The surface this binder covered was a long helical stretch of ZapB, a cell division protein from Desulfovibrionaceae, where leucines and other nonpolar side chains lay among charged and polar ones. All structures and binding effects described here were predicted, and none came from measurements.

The target sequence was: MATGNAVNDNGLEQELNLLKQQYERLREDKVRTEQNLDNIGRQLAELEEQAAQQYGTSDPEKLSQLLEEKRTENSRLVAEYRAHITSIVDGLQKLENGGGQ

The starting design, an 80-residue minibinder, was: MSKIEQIKAKIAKVKKLKIEDAELAKEIEEAEKEYAEEQKANGGNKNLLLNLFIKKIELKQELKKLAKEILELIDEVFAS

Co-folded model of the target and the binder:
Amino acid sequence: MATGNAVNDNGLEQELNLLKQQYERLREDKVRTEQNLDNIGRQLAELEEQAAQQYGTSDPEKLSQLLEEKRTENSRLVAEYRAHITSIVDGLQKLENGGGQ
Amino acid sequence: MSKIEQIKAKIAKVKKLKIEDAELAKEIEEAEKEYAEEQKANGGNKNLLLNLFIKKIELKQELKKLAKEILELIDEVFAS
């Protein structure tokens, strides 16, 4: 005798409405996400083409390597410039010391 | 965590990342403007623009991955 686990008609109807709303929400999420994926794919392809035109690659790891190479070369150039200026300053200091000190 | 909860979490992350993407677009536009003005006087800030461009590509790739994951989860829910 195990037939008495029924939910009343109002409770069952409310549960079916909630499930229907949940299903409709997921359908809306699916449509919106499909549109987002389409837009993102197009926008990504545009960015990748711009990177290929400007830098020869669209791979973020290779672009990051290129950026690091540029930063390293800048640091080397600054160090060379500082060494050159230091040599000039030291030379001027020695001339002043030797000429009138 | 249920599939529906996973879907909701990924959708929330997509919304957050879209805000960051819009902020990056503004930073790139401002950096491009600064680059154009400095090109006239002293040269541009080429390394900043490249760094922002890399971040934009990476953000778009993450958004694409999340969108695909959301669709897979929704399809699994409908199949069960």
């Amino acid at each position: 005798m195990a037939t008495g686990n029924a939910v009343n008609d109002n409770g069952l109807e409310q549960e079916l409405n909630l499930l229907k709303q949940q299903y409709e929400r997921l359908r809306e999420d699916k449509v919106r996400t499909e549109q987002n994926l389409d837009n993102i794919g197009r926008q990504l392809a545009e960015l990748e083409e711009q990177a290929a035109q400007q830098y020869g690659t669209s791979d973020p790891e290779k672009l990051s390597q290129l950026l690091e190479e540029k930063r390293t070369e800048n640091s080397r150039l600054v160090a060379e410039y500082r060494a050159h200026i230091t040599s000039i300053v030291d030379g001027l200091q020695k001339l002043e010391n030797g000429g009138g000190q | 965590m249920s599939k529906i909860e996973q879907i909701k979490a990924k959708i929330a992350k997509v919304k957050k990342l879209k805000i960051e993407d819009a902020e990056l677009a503004k930073e790139i536009e401002e950096a491009e403007k600064e680059y154009a003005e400095e090109q006239k006087a002293n040269g541009g800030n080429k390394n900043l623009l490249l760094n922002l461009f890399i971040k934009k590509i990476e953000l778009k790739q993450e958004l694409k991955k999340l969108a695909k994951e959301i669709l897979e989860l929704i399809d699994e829910v409908f199949a069960s």

The binder's second helix supplied most of the interface, running from N47 and L50, beside the target's L67, to F78, beside the target's Y23. Its first helix added contacts through I7, I11 and K18. In each round, a script made one or more replacements in the current lead, meaning the best design up to that point.

Round 1 tried D75I, which was expected to weaken the complex with the target. The binder's D75, near the end of the second helix, had formed a salt bridge with the target's K30. Isoleucine only grazed that lysine, and although the binder's F78 gained contact with it, this apparently did not make up for the lost charge pair. The starting design remained the current lead.

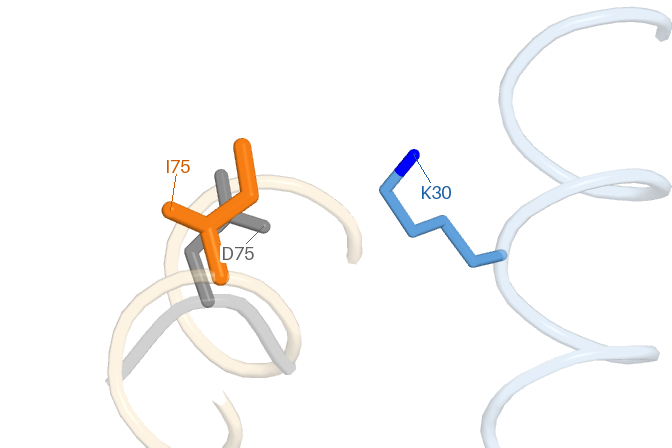
D75I is shown beside the target's K30, with the old side chain in gray, the new one in orange and the target residue in blue. Each close-up shows one of several predicted models, with close polar atoms joined by dashes; the discussion ignores those that don't recur across predictions.

Following L71R and F78I in round 2, the complex was predicted to be less stable. The binder's L71 had rested against the target's K30, T33 and E34, whereas arginine lay against L37. The smaller isoleucine at 78 kept the target's Y23 but gave up L26 and R27, and the binder's I7 also lost the target's L26. Either replacement could have loosened this end of the interface, and both were dropped.

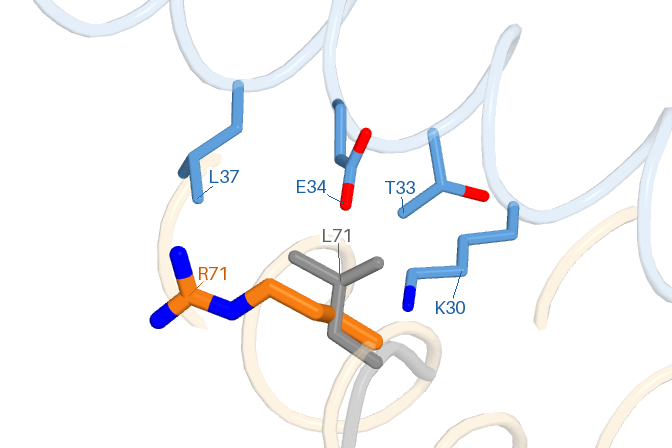
L71R is shown with the target's K30, T33, E34 and L37.

Round 3 paired L50G with F78E, with essentially no effect on predicted binding. The binder's L50 had nestled among the target's Y55, L66, L67 and K70, and glycine exchanged that packing for a backbone hydrogen bond to Y55. Glutamate at 78 traded the ring's contacts for a salt bridge to the target's K30. Nearby contacts shifted too, with the binder's K46 and F53 engaging the target's Y55 while N47 and N51 left its L67. Gains and losses may have cancelled, and the current lead stood.

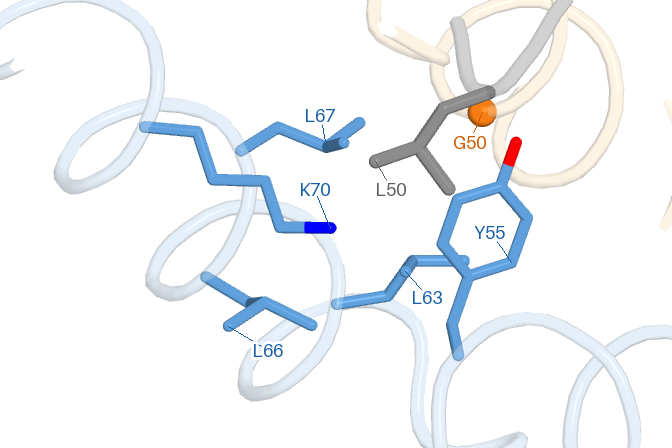
L50G is shown with the target's Y55, L63, L66, L67 and K70.

With N47I in round 4, the modelled complex seemed more tightly bound. Asparagine, early in the binder's second helix, had leaned only on the target's L67. Isoleucine kept that contact and reached K70, R71 and N74 as well. Lysine and arginine have long hydrocarbon stems beneath their charged tips, which probably offered the nonpolar side chain a useful surface. This design became the current lead.

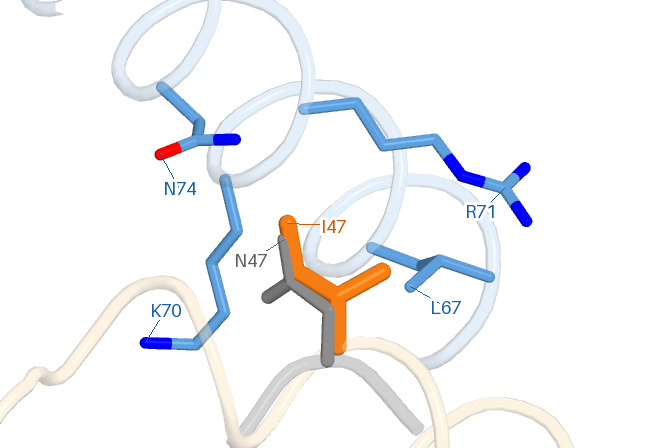
N47I is shown with the target's L67, K70, R71 and N74.

Round 5 brought Q61K and I70F, together expected to weaken the complex. Each broadened its local contacts, with lysine adding the target's P60 to L44, and phenylalanine adding D29 to T33. But the binder's first helix changed partners: I11 moved from the target's D29 to Q22, V14 displaced I7 at the target's L26, and K18 lost its hydrogen bond to the target's N36. That rearrangement may have outweighed the gains, and neither replacement was kept.

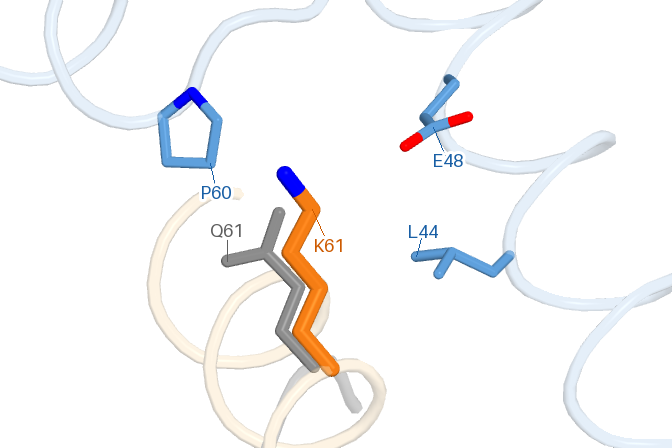
Q61K is shown with the target's L44, E48 and P60.

Following K56R in round 6, the complex was computed to be about equally stable. Both side chains, midway along the binder's second helix, lay against the target's L47. Exchanging one long, positively charged residue for another brought no new interaction, so the current lead kept its lysine.

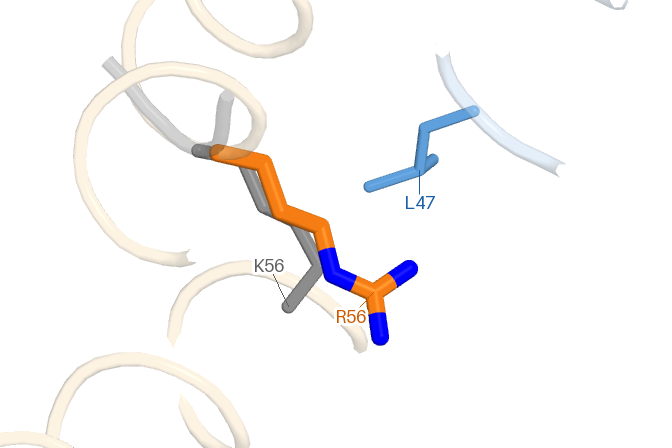
K56R is shown beside the target's L47.

Round 7 combined I4N and I47L, with an unfavorable predicted effect on binding. Position 4, in the binder's first helix, only skimmed the target before and after. Leucine at 47 held the target's L67, K70 and R71 but lost N74. Elsewhere, the binder's L50 and F53 lost the target's K70 and L47 respectively, and the binder's K8 came close to the target's R25. Thinner packing and repulsion between like charges were both plausible causes, and the pair was discarded.

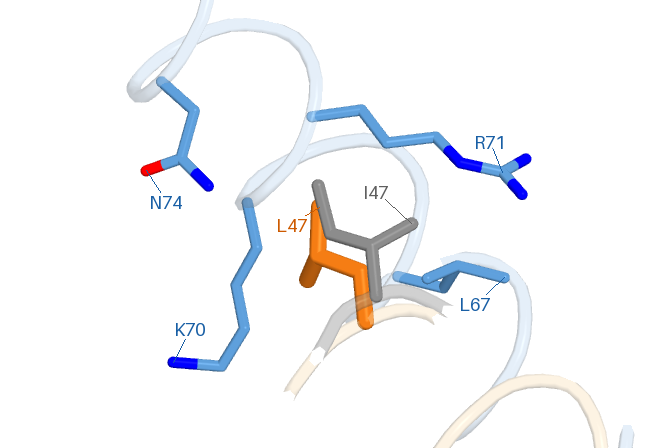
The binder's I47L is shown with the target's L67, K70, R71 and N74.

With F53W and Q61M in round 8, the modelled complex seemed about as tightly bound as before. Tryptophan covered the same target residues as phenylalanine, L47, Q50 and A51, while methionine kept the target's L44 and added P60. The extra nonpolar surface brought no evident benefit, and the current lead was unchanged.

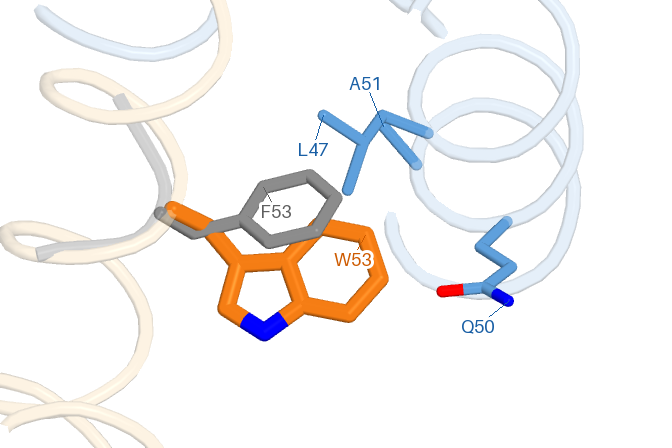
F53W is shown with the target's L47, Q50 and A51.

Round 9 tried I47A and F53Y, which were expected to strengthen the complex. Alanine only brushed the patch that isoleucine had covered. Tyrosine kept the target's L47 but exchanged Q50 and A51 for Y55. The binder's L50 also gained the target's L63, although its K60 and F78 lost the target's L47 and R27 respectively.

An aromatic partner for the ring at 53 and a snugger seat for L50 may explain the gain, and a smaller residue at 47 may have let the helix settle. Because the replacements came together, neither could take the credit alone. Both were carried forward in the current lead.

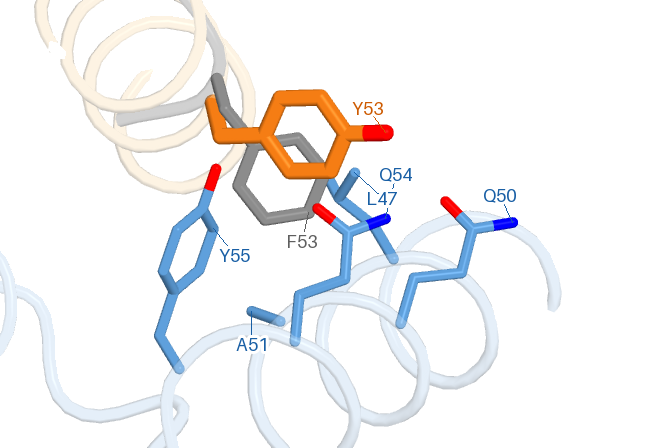
F53Y is shown with the target's L47, Q50, A51, Q54 and Y55.

Following K46E and A47I in round 10, the complex was predicted to be less stable. The binder's K46 had made no lasting contact, whereas glutamate lay along the target's K70 and formed a salt bridge with it. Isoleucine recovered the target's L67, K70, R71 and N74. These added contacts did not explain the decline, and the current lead kept K46 and A47.

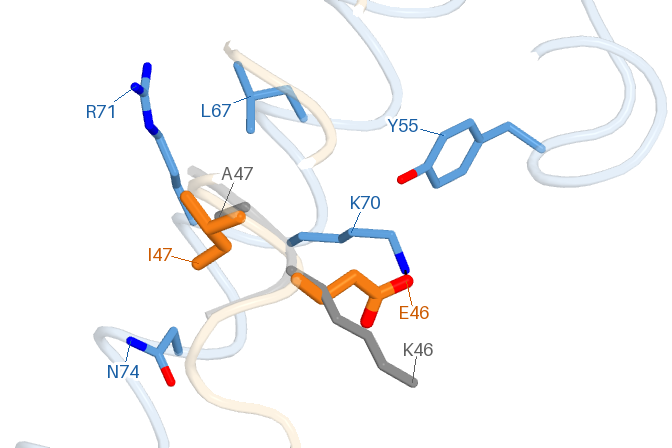
A47I and K46E are shown with the target's Y55, L67, K70, R71 and N74.

Round 11 paired Y53N with L71H, and the computed effect on binding was unfavorable. Asparagine made a hydrogen bond to the target's Y55 in place of the ring's packing against L47 and Y55. Histidine hydrogen-bonded to the target's E34 and touched L37, but left K30 and T33. Hydrogen bonds at an interface must compete with water, so they may have been poor payment for lost nonpolar contact. Both replacements were set aside.

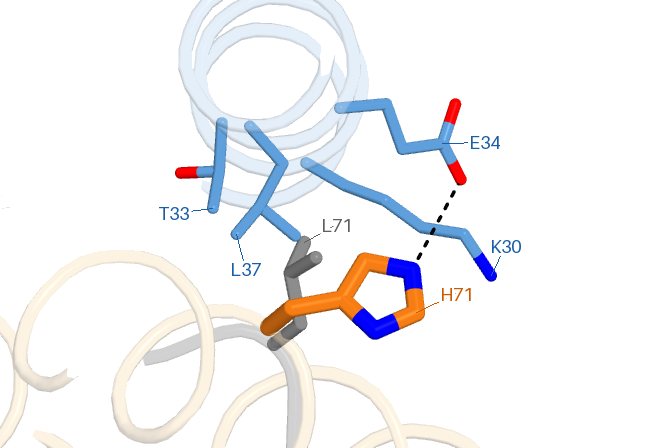
L71H is shown with the target's K30, T33, E34 and L37.

With K46E alone in round 12, the modelled complex seemed more loosely bound. Glutamate again formed a salt bridge with the target's K70, this time also resting against Y55, and the binder's I54 gained the target's S64. The contacts offered no reason for the loss. The result did suggest that K46E could account for round 10 without A47I being at fault. The binder's K46 stayed.

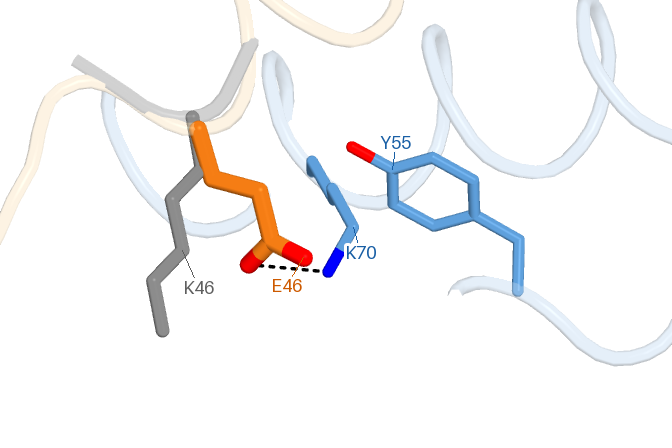
K46E is shown with the target's Y55 and K70.

Round 13 tested K18H, which was expected to leave the complex essentially unchanged. Lysine, on the binder's first helix, had hydrogen-bonded to the target's N36, while histidine made only glancing contact with N36 and I40. That bond therefore appeared to contribute little. The current lead stayed as it was.

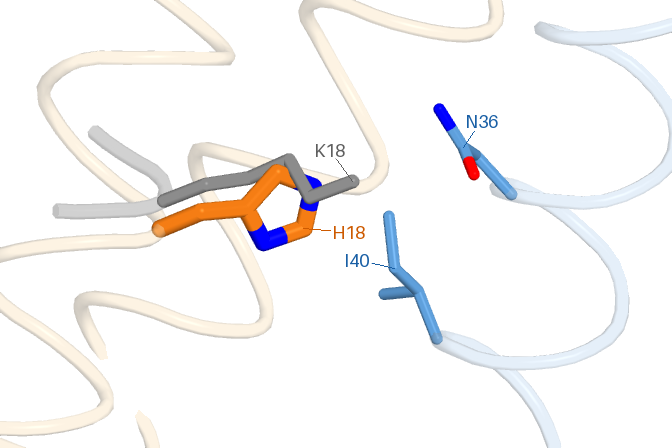
K18H is shown with the target's N36 and I40.

Following Q61S in round 14, the predicted complex was about as stable as before. The binder's glutamine had lain against the target's L44, which the shorter serine scarcely reached. Together with round 8, this suggested that side-chain size mattered little at position 61. Serine was not adopted.

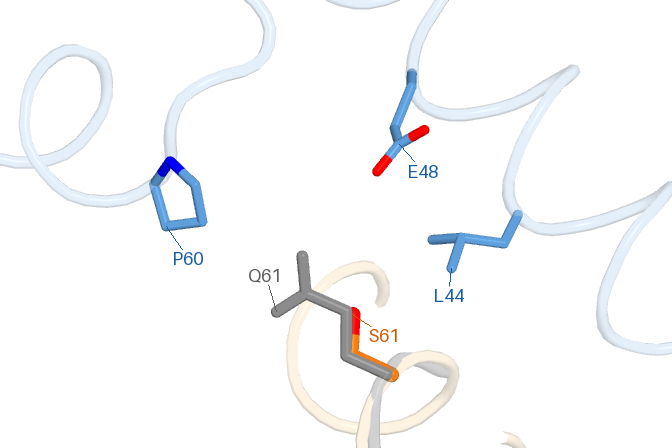
Q61S is shown with the target's L44, E48 and P60.

Round 15 introduced L50W, with a strongly unfavorable predicted effect on binding. Tryptophan touched the same target residues as leucine, namely Y55, L63, L66, L67 and K70, but the binder's I57 lost the target's L47. The large, rigid ring may have been too bulky for this site and propped the helices apart. That would also fit round 3, where removing the side chain was tolerated alongside F78E. Leucine was retained.

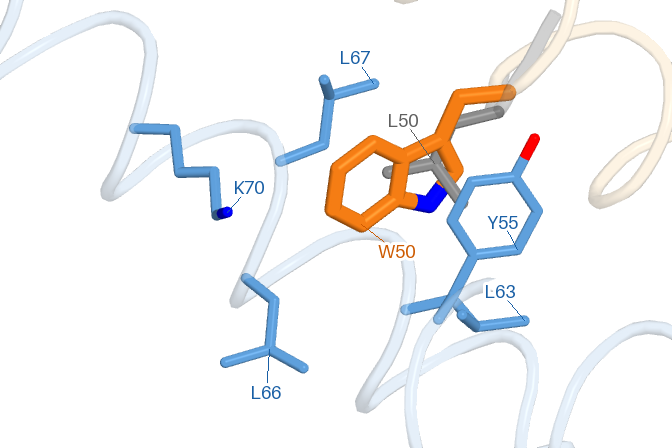
L50W is shown with the target's Y55, L63, L66, L67 and K70.

With K18N and I57Y in round 16, the modelled complex seemed about as tightly bound as the current lead. Asparagine at 18 lost the hydrogen bond to the target's N36 and found no steady partner. Tyrosine at 57 left the target's L47 for L44, E48 and P60, forming a hydrogen bond to E48. It appeared to exchange one workable set of contacts for another, and neither replacement was taken up.

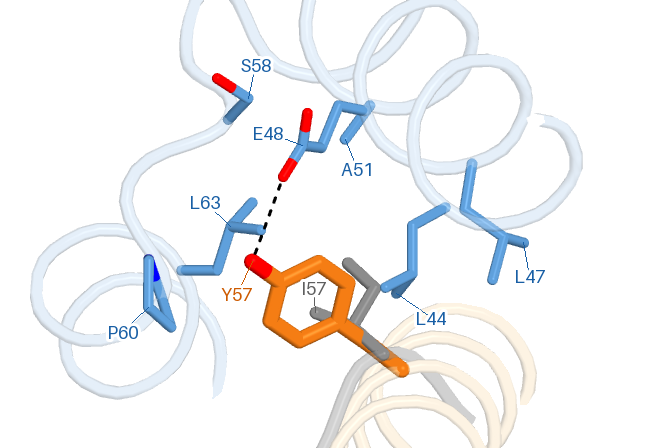
I57Y is shown with the target's L44, L47, E48, A51, S58, P60 and L63.

Round 17 combined A47R and L71F, which were expected to weaken the complex greatly. The binder's A47 had sat lightly by the target's L67, K70, R71 and N74, and its L71 against K30, T33 and E34. Afterward, the binder could not be placed reliably, so there were no new contacts to interpret. Arginine near positive charges and a bulky ring at 71 were both possible problems, but only as conjecture. Neither was kept.

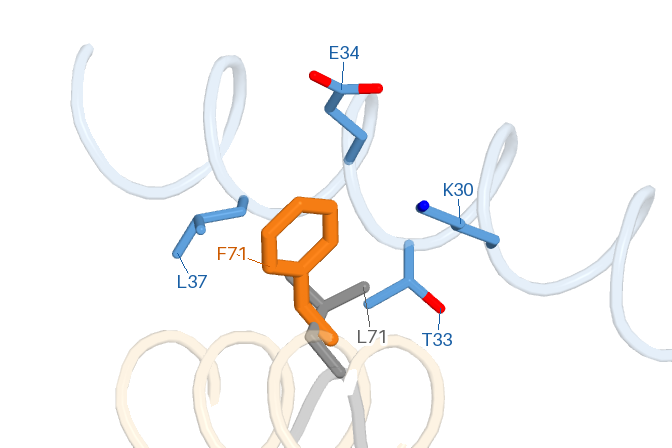
L71F is shown with the target's K30, T33, E34 and L37.

The best design overall came from round 9 and differed from the start by N47A and F53Y. It was predicted to bind far better than the starting design, and its interface was modelled with confidence.

Its sequence was: MSKIEQIKAKIAKVKKLKIEDAELAKEIEEAEKEYAEEQKANGGNKALLLNLYIKKIELKQELKKLAKEILELIDEVFAS

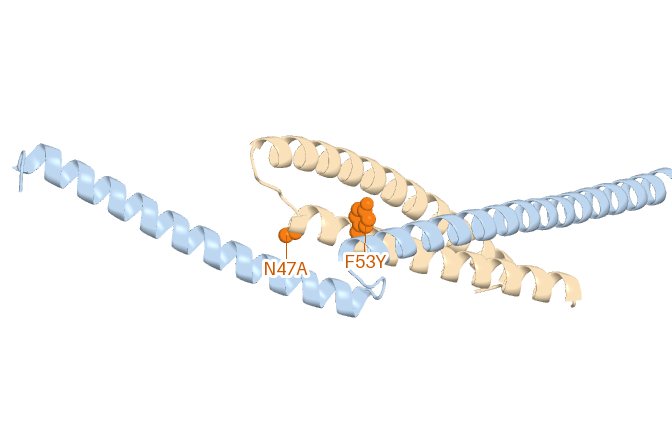
The whole final complex is shown with the target in pale blue, the binder in pale orange and the changed side chains, A47 and Y53, as orange spheres.

Taken together, the predictions favored a long binder helix with a largely nonpolar face. At one end, L50, Y53 and I54 covered the target's L47, Y55, L63, L66 and L67. Leucine suited position 50, and an aromatic ring suited 53, with tyrosine doing best in the company of alanine at 47. Isoleucine at 47 also improved on asparagine, pointing to a small or medium nonpolar residue there.

At the other end, the binder's L71, I74 and F78 covered the target from Y23 to E34, and the predictions favored keeping an acidic residue at 75 opposite the target's K30. Leucine was the safest choice at 71, since every design that replaced it fared worse, though each carried a second replacement. Binder positions 18, 56 and 61 were more forgiving, each accepting a single replacement with little predicted effect.

The clearest things to avoid in the binder were tryptophan at 50, glutamate at 46 and a nonpolar replacement for D75, along with the pairing of A47R and L71F. Extra contacts, even a new salt bridge, did not reliably improve predicted binding. The predictions instead appeared to favor side chains that fitted their own patch while letting the rest of the helix lie against the target.